The starting design is a 70-residue minibinder that sits with one strand and a helix against its target, a ketopantoate reductase N-terminal domain-containing protein from Bacillota. Every structure and outcome here is computed, and none is measured.

Target sequence: MRLLIYGAGVIGCLYATLFCEAGYDTTIYAHGERLESLKKYGLCYIKNRKRMKVTPRIIENVTNEDTYDFIFLTVRENQVHQALKELRNNNSPNIVTMVNTIEPYSDWEKMCGKGRIIPAFPGAGGSFDGNILKADLTPRLIQPTTFAEINGMETERIMMLSAIFLFCQKLKTC

Starting binder: SRITRRTFPSPDGTATVAVEVVEDGDLAVIAASVLREGEDEPKLVFEVEAEPGDDVTVQEVVARLREVIA

A model of the two together, with the target as the first chain:
């Protein structure tokens, strides 16, 4: 299972910690100061009042052949169109969008490819204090990540995505 | 600094998990890593900072890694 976090903001890094702690092969796409910080220090965060670190693979470019089972789109709303256009050339089958929008998902599918979008809604928040992610990883903030097919059908990829989050939830100790 | 290490195999025998505790002064770092068959170096799953001698946190890390490789 290869997972890509496309966007290294608060939400993206929170999910990256969740997936790394579960032992998934996790990659973060990042740029700018966040990229340099992740390369130098890894992904540092506070959980249960303890300092923790994970070391996902860090990339600054997504090539066509570098494929993932799921790409988690965690950029800001004003960056979505550019991100989807960049991902159009990448061969990964599934893009889980974690960005609120008033736009129809059909418009997003035109940018990245038909059938690739899985709408999702993160239930998490926090902030960075320098390079240290300070986020409440409570079950309520992370557990209520909701996702479904645009047409509401239950599919193999929805079942796989559900299994990933259920496994991550099983590993929590709070 | 003081270093202790605990290791155990994955159920299918293709990987070795290690929990390494490095104590230095009033700080302990507990590192959980996996060495897969055919790889040269262990890959870190996560690290956690703790007090020296915090056996409860070490046991929690070991239990979590048993679930990760199950």
């Amino acid at each position: 299972m290869r997972l890509l976090i496309y966007g290294a903001g608060v939400i993206g890094c929170l999910y990256a910690t969740l997936f790394c702690e579960a032992g998934y092969d996790t990659t973060i796409y990042a740029h700018g100061e966040r990229l340099e910080s992740l390369k130098k220090y890894g992904l540092c965060y506070i959980k249960n009042r303890k300092r923790m670190k994970v070391t996902p693979r860090i990339i600054e470019n997504v090539t066509n052949e570098d494929t993932y089972d799921f790409i988690f789109l965690t950029v800001r709303e004003n960056q979505v169109h550019q991100a989807l256009k960049e991902l159009r050339n990448n061969n990964s089958p599934n893009i889980v969008t974690m960005v609120n929008t008033i736009e129809p998902y059909s418009d997003w599918e035109k940018m990245c490819g038909k059938g690739r979008i899985i709408p999702a809604f993160p239930g998490a928040g926090g902030s960075f204090d320098g390079n240290i992610l300070k986020a409440d990883l409570t079950p309520r903030l992370i557990q209520p990540t909701t996702f479904a097919e645009i047409n509401g059908m239950e599919t193999e990829r929805i079942m796989m995505l559900s299994a990933i989050f259920l496994f991550c939830q099983k590993l929590k100790t709070c | 600094s003081r270093i202790t290490r605990r290791t155990f195999p994955s159920p299918d025998g293709t990987a070795t998990v290690a929990v390494e505790v490095v104590e230095d002064g009033d700080l302990a770092v507990i590192a959980a890593s996996v060495l897969r068959e055919g790889e040269d170096e262990p890959k870190l799953v996560f690290e956690v900072e703790a007090e020296p001698g915090d056996d409860v946190t070490v046991q929690e890390v070991v239990a979590r890694l048993r679930e990760v490789i199950a």

The binder's fourth strand pairs with a target strand, with backbone hydrogen bonds from E47 to target K53 and from E49 to target R51. Binder V45 and F46 lean on target E21, and F46 and V48 on target M52. From the binder's helix, E67 and V68 meet target L171. Salt bridges link binder K43, D54, R64 and E67 to target D25, K50, E21 and K170, respectively.

All mutations are in the binder. Each mutant is made from and compared with the parent, the best design so far.

## Mutant 1

Binder E47 pairs with target K53, and V68 touches target A22 and L171. What's the verdict on E to V at position 47 with V to I at position 68?

Prediction: Unfavourable, with much weaker binding. No reliable arrangement of the complex emerges, so contacts cannot show which mutation is responsible.

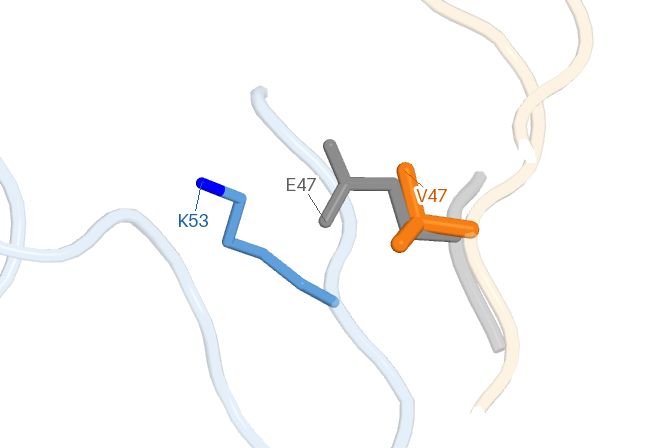
E to V at position 47 is overlaid on the parent's pose near target K53, with the old side chain gray, the new one orange and the target blue. The close-ups each come from a single predicted structure, whose polar contacts are dashed; the description keeps to bonds found in a majority of the models.

## Mutant 2

On the binder's helix, R64 forms a salt bridge with target E21 and lies near target K47. What happens to binding with R to H at position 64?

Prediction: It likely goes up, and this mutant becomes the parent. H64 hydrogen-bonds to the backbone of target E21 and rests against E21 and L171, while binder E67 loses its L171 contact. A compact, mostly neutral ring probably fits here without the repulsion between arginine and K47.

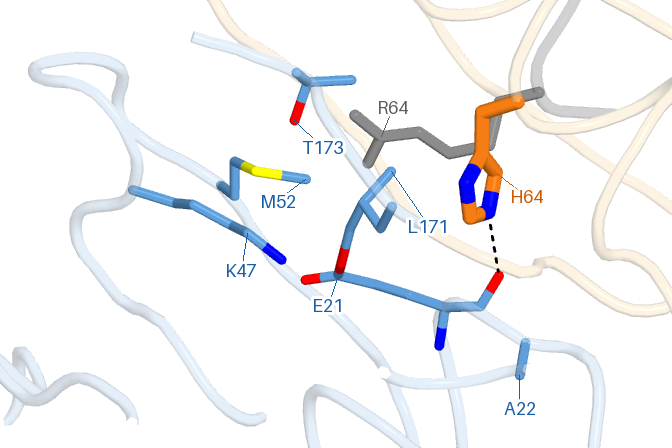
R to H at position 64 is shown with target E21, K47 and L171.

## Mutant 3

Binder E47 lies against target K53, their backbones hydrogen-bonded. Does E to R at position 47 raise binding?

Prediction: It doesn't; it lowers it sharply, and the binder has no dependable placement. Replacing a negative charge with a positive one beside K53 plausibly disturbs the strand pairing.

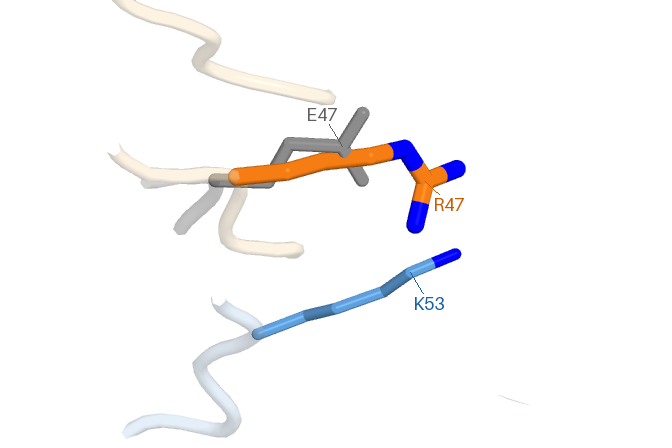
E to R at position 47 is overlaid on the parent's pose beside target K53.

## Mutant 4

Binder V45 touches target E21, while T57, on the helix, contacts and hydrogen-bonds to target K50. Does V to T at position 45 with T to Q at position 57 help or hurt?

Prediction: Hurts, by a lot, leaving the docking uncertain. Threonine makes a nonpolar contact more polar, and the longer glutamine may miss K50; either could be responsible.

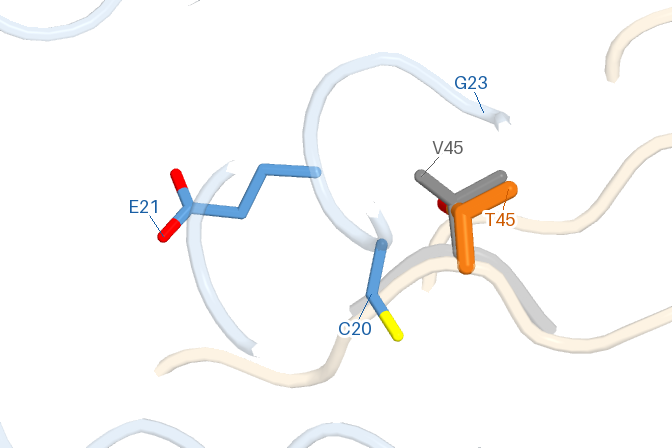
V to T at position 45 is shown with target C20, E21 and G23.

## Mutant 5

Binder F46, on the pairing strand, nestles against target E21 and M52. With F to W at position 46, does the binder still hold onto the target as well as before?

Prediction: No, it holds on far less well, with no clear bound position. Tryptophan is also aromatic, so its larger ring system may simply not fit.

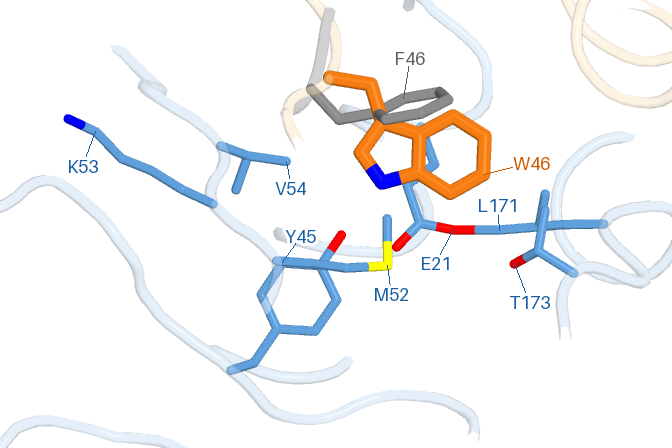
F to W at position 46 is overlaid on the parent's pose among target E21, M52 and L171.

## Mutant 6

The binder's terminal A70 makes a backbone hydrogen bond with target A22 and touches target Y24 and F167. Would a mutant with A to M at position 70 outcompete the parent for the target?

Prediction: No, plausibly it would lose by a wide margin. M70 keeps the same contacts, and binder V68 gains one with target F167, so the contacts do not explain the loss.

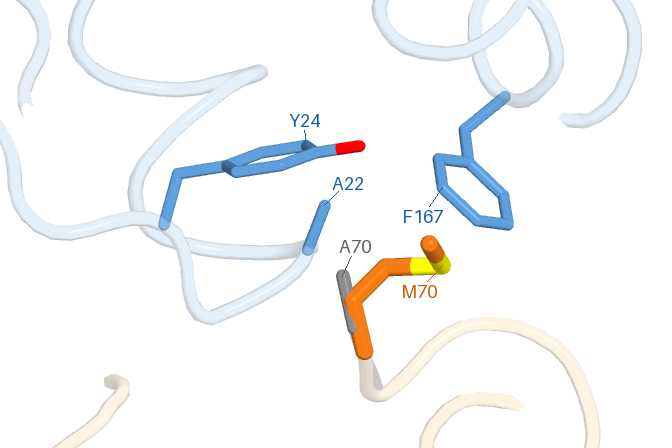
A to M at position 70 is shown with target A22, Y24 and F167.

## Mutant 7

Binder V48 rests on target K50 and M52, and V68 in this parent touches target K170. What's the verdict on V to F at position 48 with V to F at position 68?

Prediction: Unfavourable, with much weaker binding and no settled complex. Large rings in place of compact valines may crowd the strand, the helix or both.

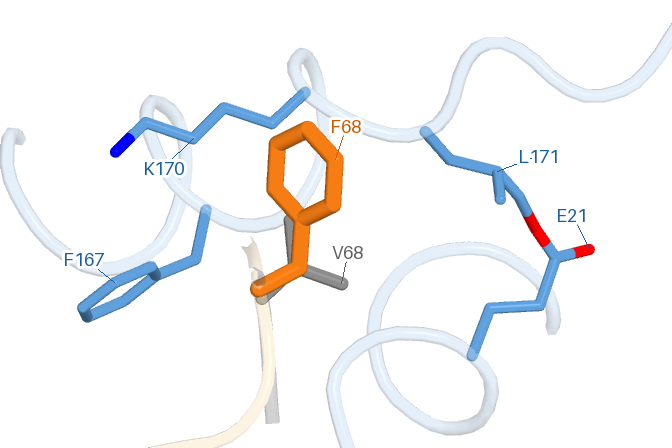
V to F at position 68 is overlaid on the parent's pose near target F167, K170 and L171.

## Mutant 8

Binder E49 pairs with and lies against target R51, while E67 only grazes target F167 and K170. What happens to binding with E to I at position 49 and E to Y at position 67?

Prediction: It likely goes down steeply, and the binder cannot be placed reliably. Both mutations remove a negative charge near a positive target residue, and tyrosine adds bulk, but this pair cannot separate those effects.

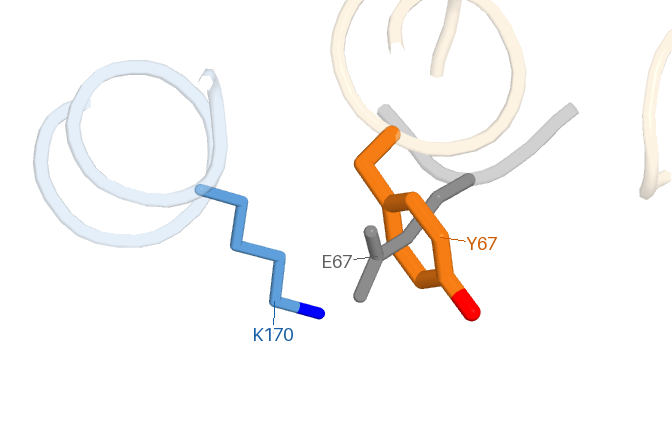
E to Y at position 67 is overlaid on the parent's pose beside target K170.

## Mutant 9

The ring of binder F46 contacts target E21 and M52. Does F to K at position 46 raise binding?

Prediction: It doesn't; it lowers it greatly, with no convincing bound arrangement. Lysine could in principle pair with E21, but probably cannot replace the ring's nonpolar surface against M52. Together with the tryptophan result, this suggests that both size and chemistry matter here.

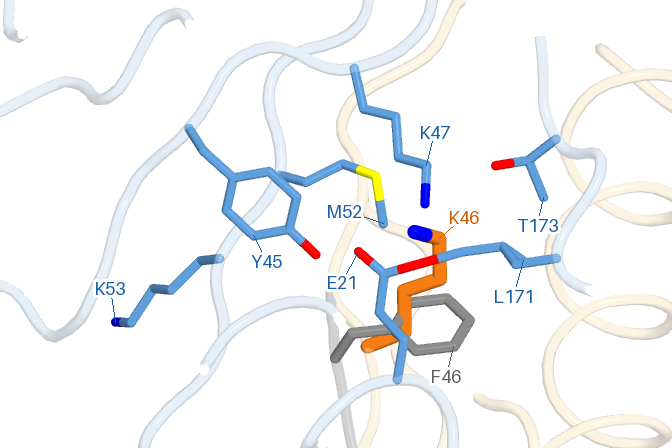
F to K at position 46 is overlaid on the parent's pose among target E21, K47 and M52.

## Mutant 10

On the binder's strand, V45 touches target E21, and E47 pairs with and leans on target K53. Does V to L at position 45 with E to T at position 47 help or hurt?

Prediction: Helps, by a lot, and both mutations pass into the parent. L45 only brushes target C20, G23 and V54. T47 keeps just the backbone bond to K53, and binder V68 gains contact with target F167. Threonine's preference for strands may steady the pairing, and leucine may suit the surface better, but neither can be credited alone.

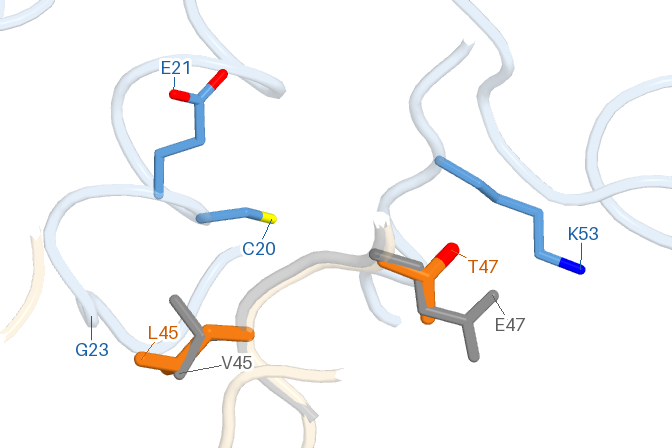
V to L at position 45 and E to T at position 47 are shown with target C20, E21, G23 and K53.

## Mutant 11

Binder F46 touches target E21 and M52, and V48 touches target K50 and M52. With F to L at position 46 and V to E at position 48, does the binder still hold on as well as before?

Prediction: No, it holds on far less well, and its placement is unresolved. A smaller side chain at 46 and a charged one at 48 may together strip nonpolar cover from M52.

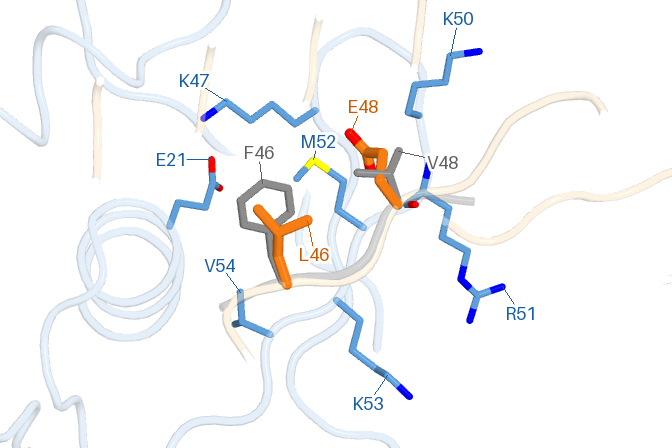
F to L at position 46 and V to E at position 48 are overlaid on the parent's pose near target E21, K50 and M52.

## Mutant 12

Binder T47 shares a backbone hydrogen bond with target K53, and V68 now touches target F167, K170 and L171. Would a mutant with T to E at position 47 and V to A at position 68 outcompete the parent?

Prediction: No, plausibly it would lose heavily. E47 keeps the backbone bond and adds packing and a salt bridge with K53, while A68 reaches only K170. Lost nonpolar contact, a less strand-friendly residue at 47, or both may outweigh the new charge pair.

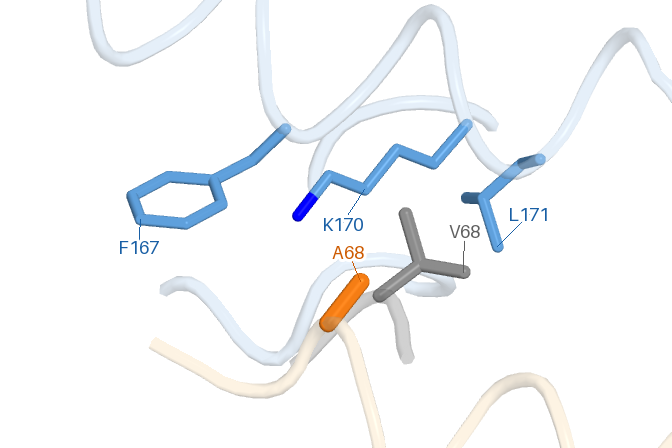
V to A at position 68 is shown with target F167, K170 and L171.

## Mutant 13

Neither V17, on the binder's second strand, nor V56, on its helix, makes lasting contact with the target. What's the verdict on V to A at position 17 with V to E at position 56?

Prediction: Favourable: binding improves, and this mutant becomes the parent. Neither new residue engages the target consistently, but contacts shift elsewhere. Binder L45 settles against target G23, T57 gains a hydrogen bond to target K50, and E67 a salt bridge with target K170. Binder R36 loses its hydrogen bond to the G23 backbone, and V68 leaves target F167 and K170. The effect seems indirect, perhaps a small change in how the binder sits, and cannot be assigned to either mutation.

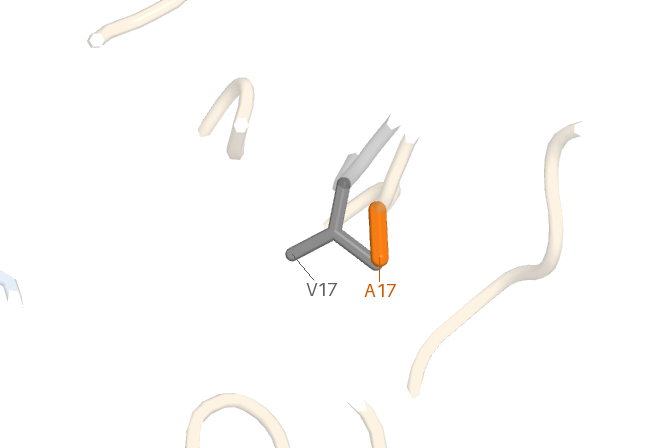
V to A at position 17 is shown, with no target residue near enough to draw.

## Mutant 14

Binder E67 forms a salt bridge with target K170, and both E67 and V68 touch target L171. What happens to binding with E to W at position 67 and V to Y at position 68?

Prediction: It likely goes down a long way. W67 meets target C174, Y68 meets target A22, G23 and F167, and binder K43 gains hydrogen bonds to the backbone of target G23 and Y24. These additions apparently fail to replace the salt bridge and the packing against L171.

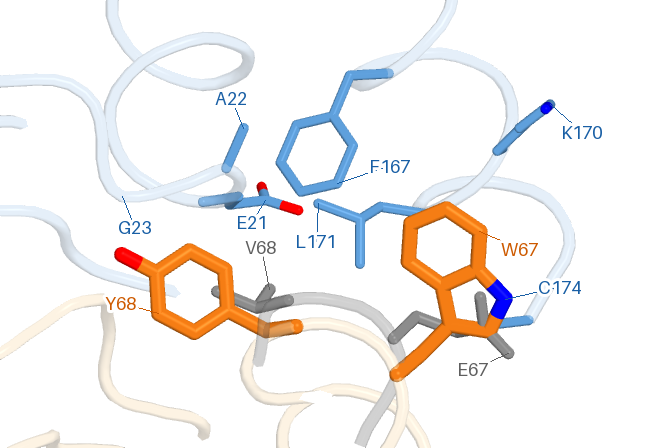
E to W at position 67 and V to Y at position 68 are shown with target A22, F167, K170, L171 and C174.

## Mutant 15

Binder E49 pairs with target R51, while E67 engages target K170 and L171. Does E to K at position 49 with E to W at position 67 raise binding?

Prediction: It doesn't; it lowers it severely. K49 has no lasting target contact, and W67 lies against target A163 and I164 instead. Binder D54 and T57 both lose their bonds to target K50. The binder appears to shift, possibly through repulsion between K49 and R51, loss of the K170 salt bridge, or both.

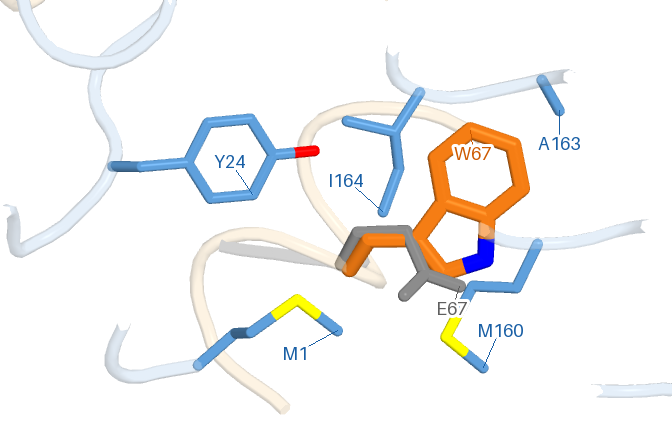
E to W at position 67 is shown near target A163 and I164, with the parent overlaid on the mutant's pose.

## Mutant 16

Binder E49 lies alongside target R51, joined to it by a backbone hydrogen bond. Does E to L at position 49 help or hurt?

Prediction: Neither; binding is about the same, and the parent stays. L49 keeps both the backbone bond and the contact with R51, so a negative charge seems unnecessary here. That casts suspicion on position 67 in mutants 8 and 15, although isoleucine and lysine need not behave like leucine.

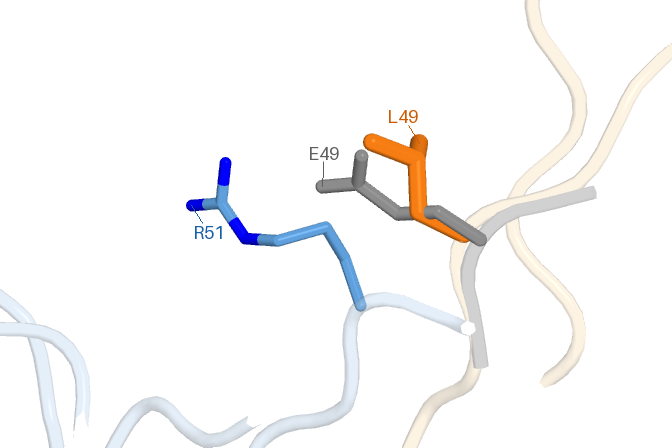
E to L at position 49 is shown beside target R51.

## What the target wants

The best design overall is mutant 13, predicted to bind far better than the start and with a confidently modelled interface. It carries V to A at position 17, V to L at position 45, E to T at position 47, V to E at position 56 and R to H at position 64.

Final binder: SRITRRTFPSPDGTATAAVEVVEDGDLAVIAASVLREGEDEPKLLFTVEAEPGDDETVQEVVAHLREVIA

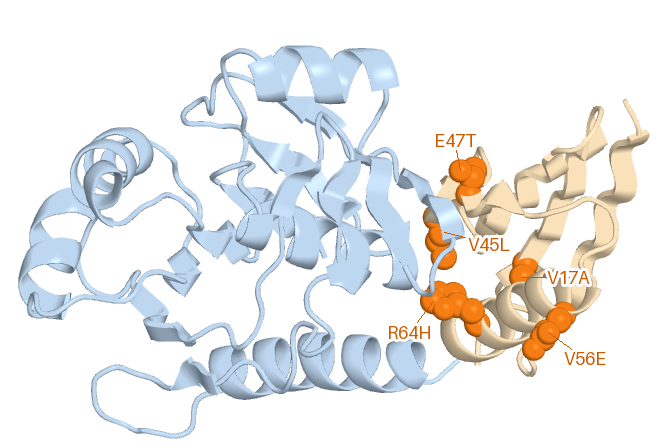
The whole final complex is shown with the target pale blue, the binder pale orange and the side chains that differ from the start as orange spheres.

The predictions favour a binder strand whose backbone pairs with target K53 and R51 through positions 47 and 49. Threonine at 47 does well in combination with leucine at 45, and 49 accepts glutamate or leucine. Phenylalanine at 46 and a compact valine at 48 cover target M52, while binder D54 and T57 supply polar partners for target K50.

On the binder's helix, they favour histidine at 64 against target E21 and L171, glutamate at 67 opposite target K170, and valine at 68 against L171. Away from direct contact, alanine at 17 and glutamate at 56 are favoured as a pair.

They argue against arginine at 47, tryptophan or lysine at 46, and methionine at 70. Aromatic residues at 67 and every replacement tried at 48, 57 or 68 also fare poorly, though always alongside another mutation, so those warnings are less certain. Extra contacts alone do not ensure better predicted binding.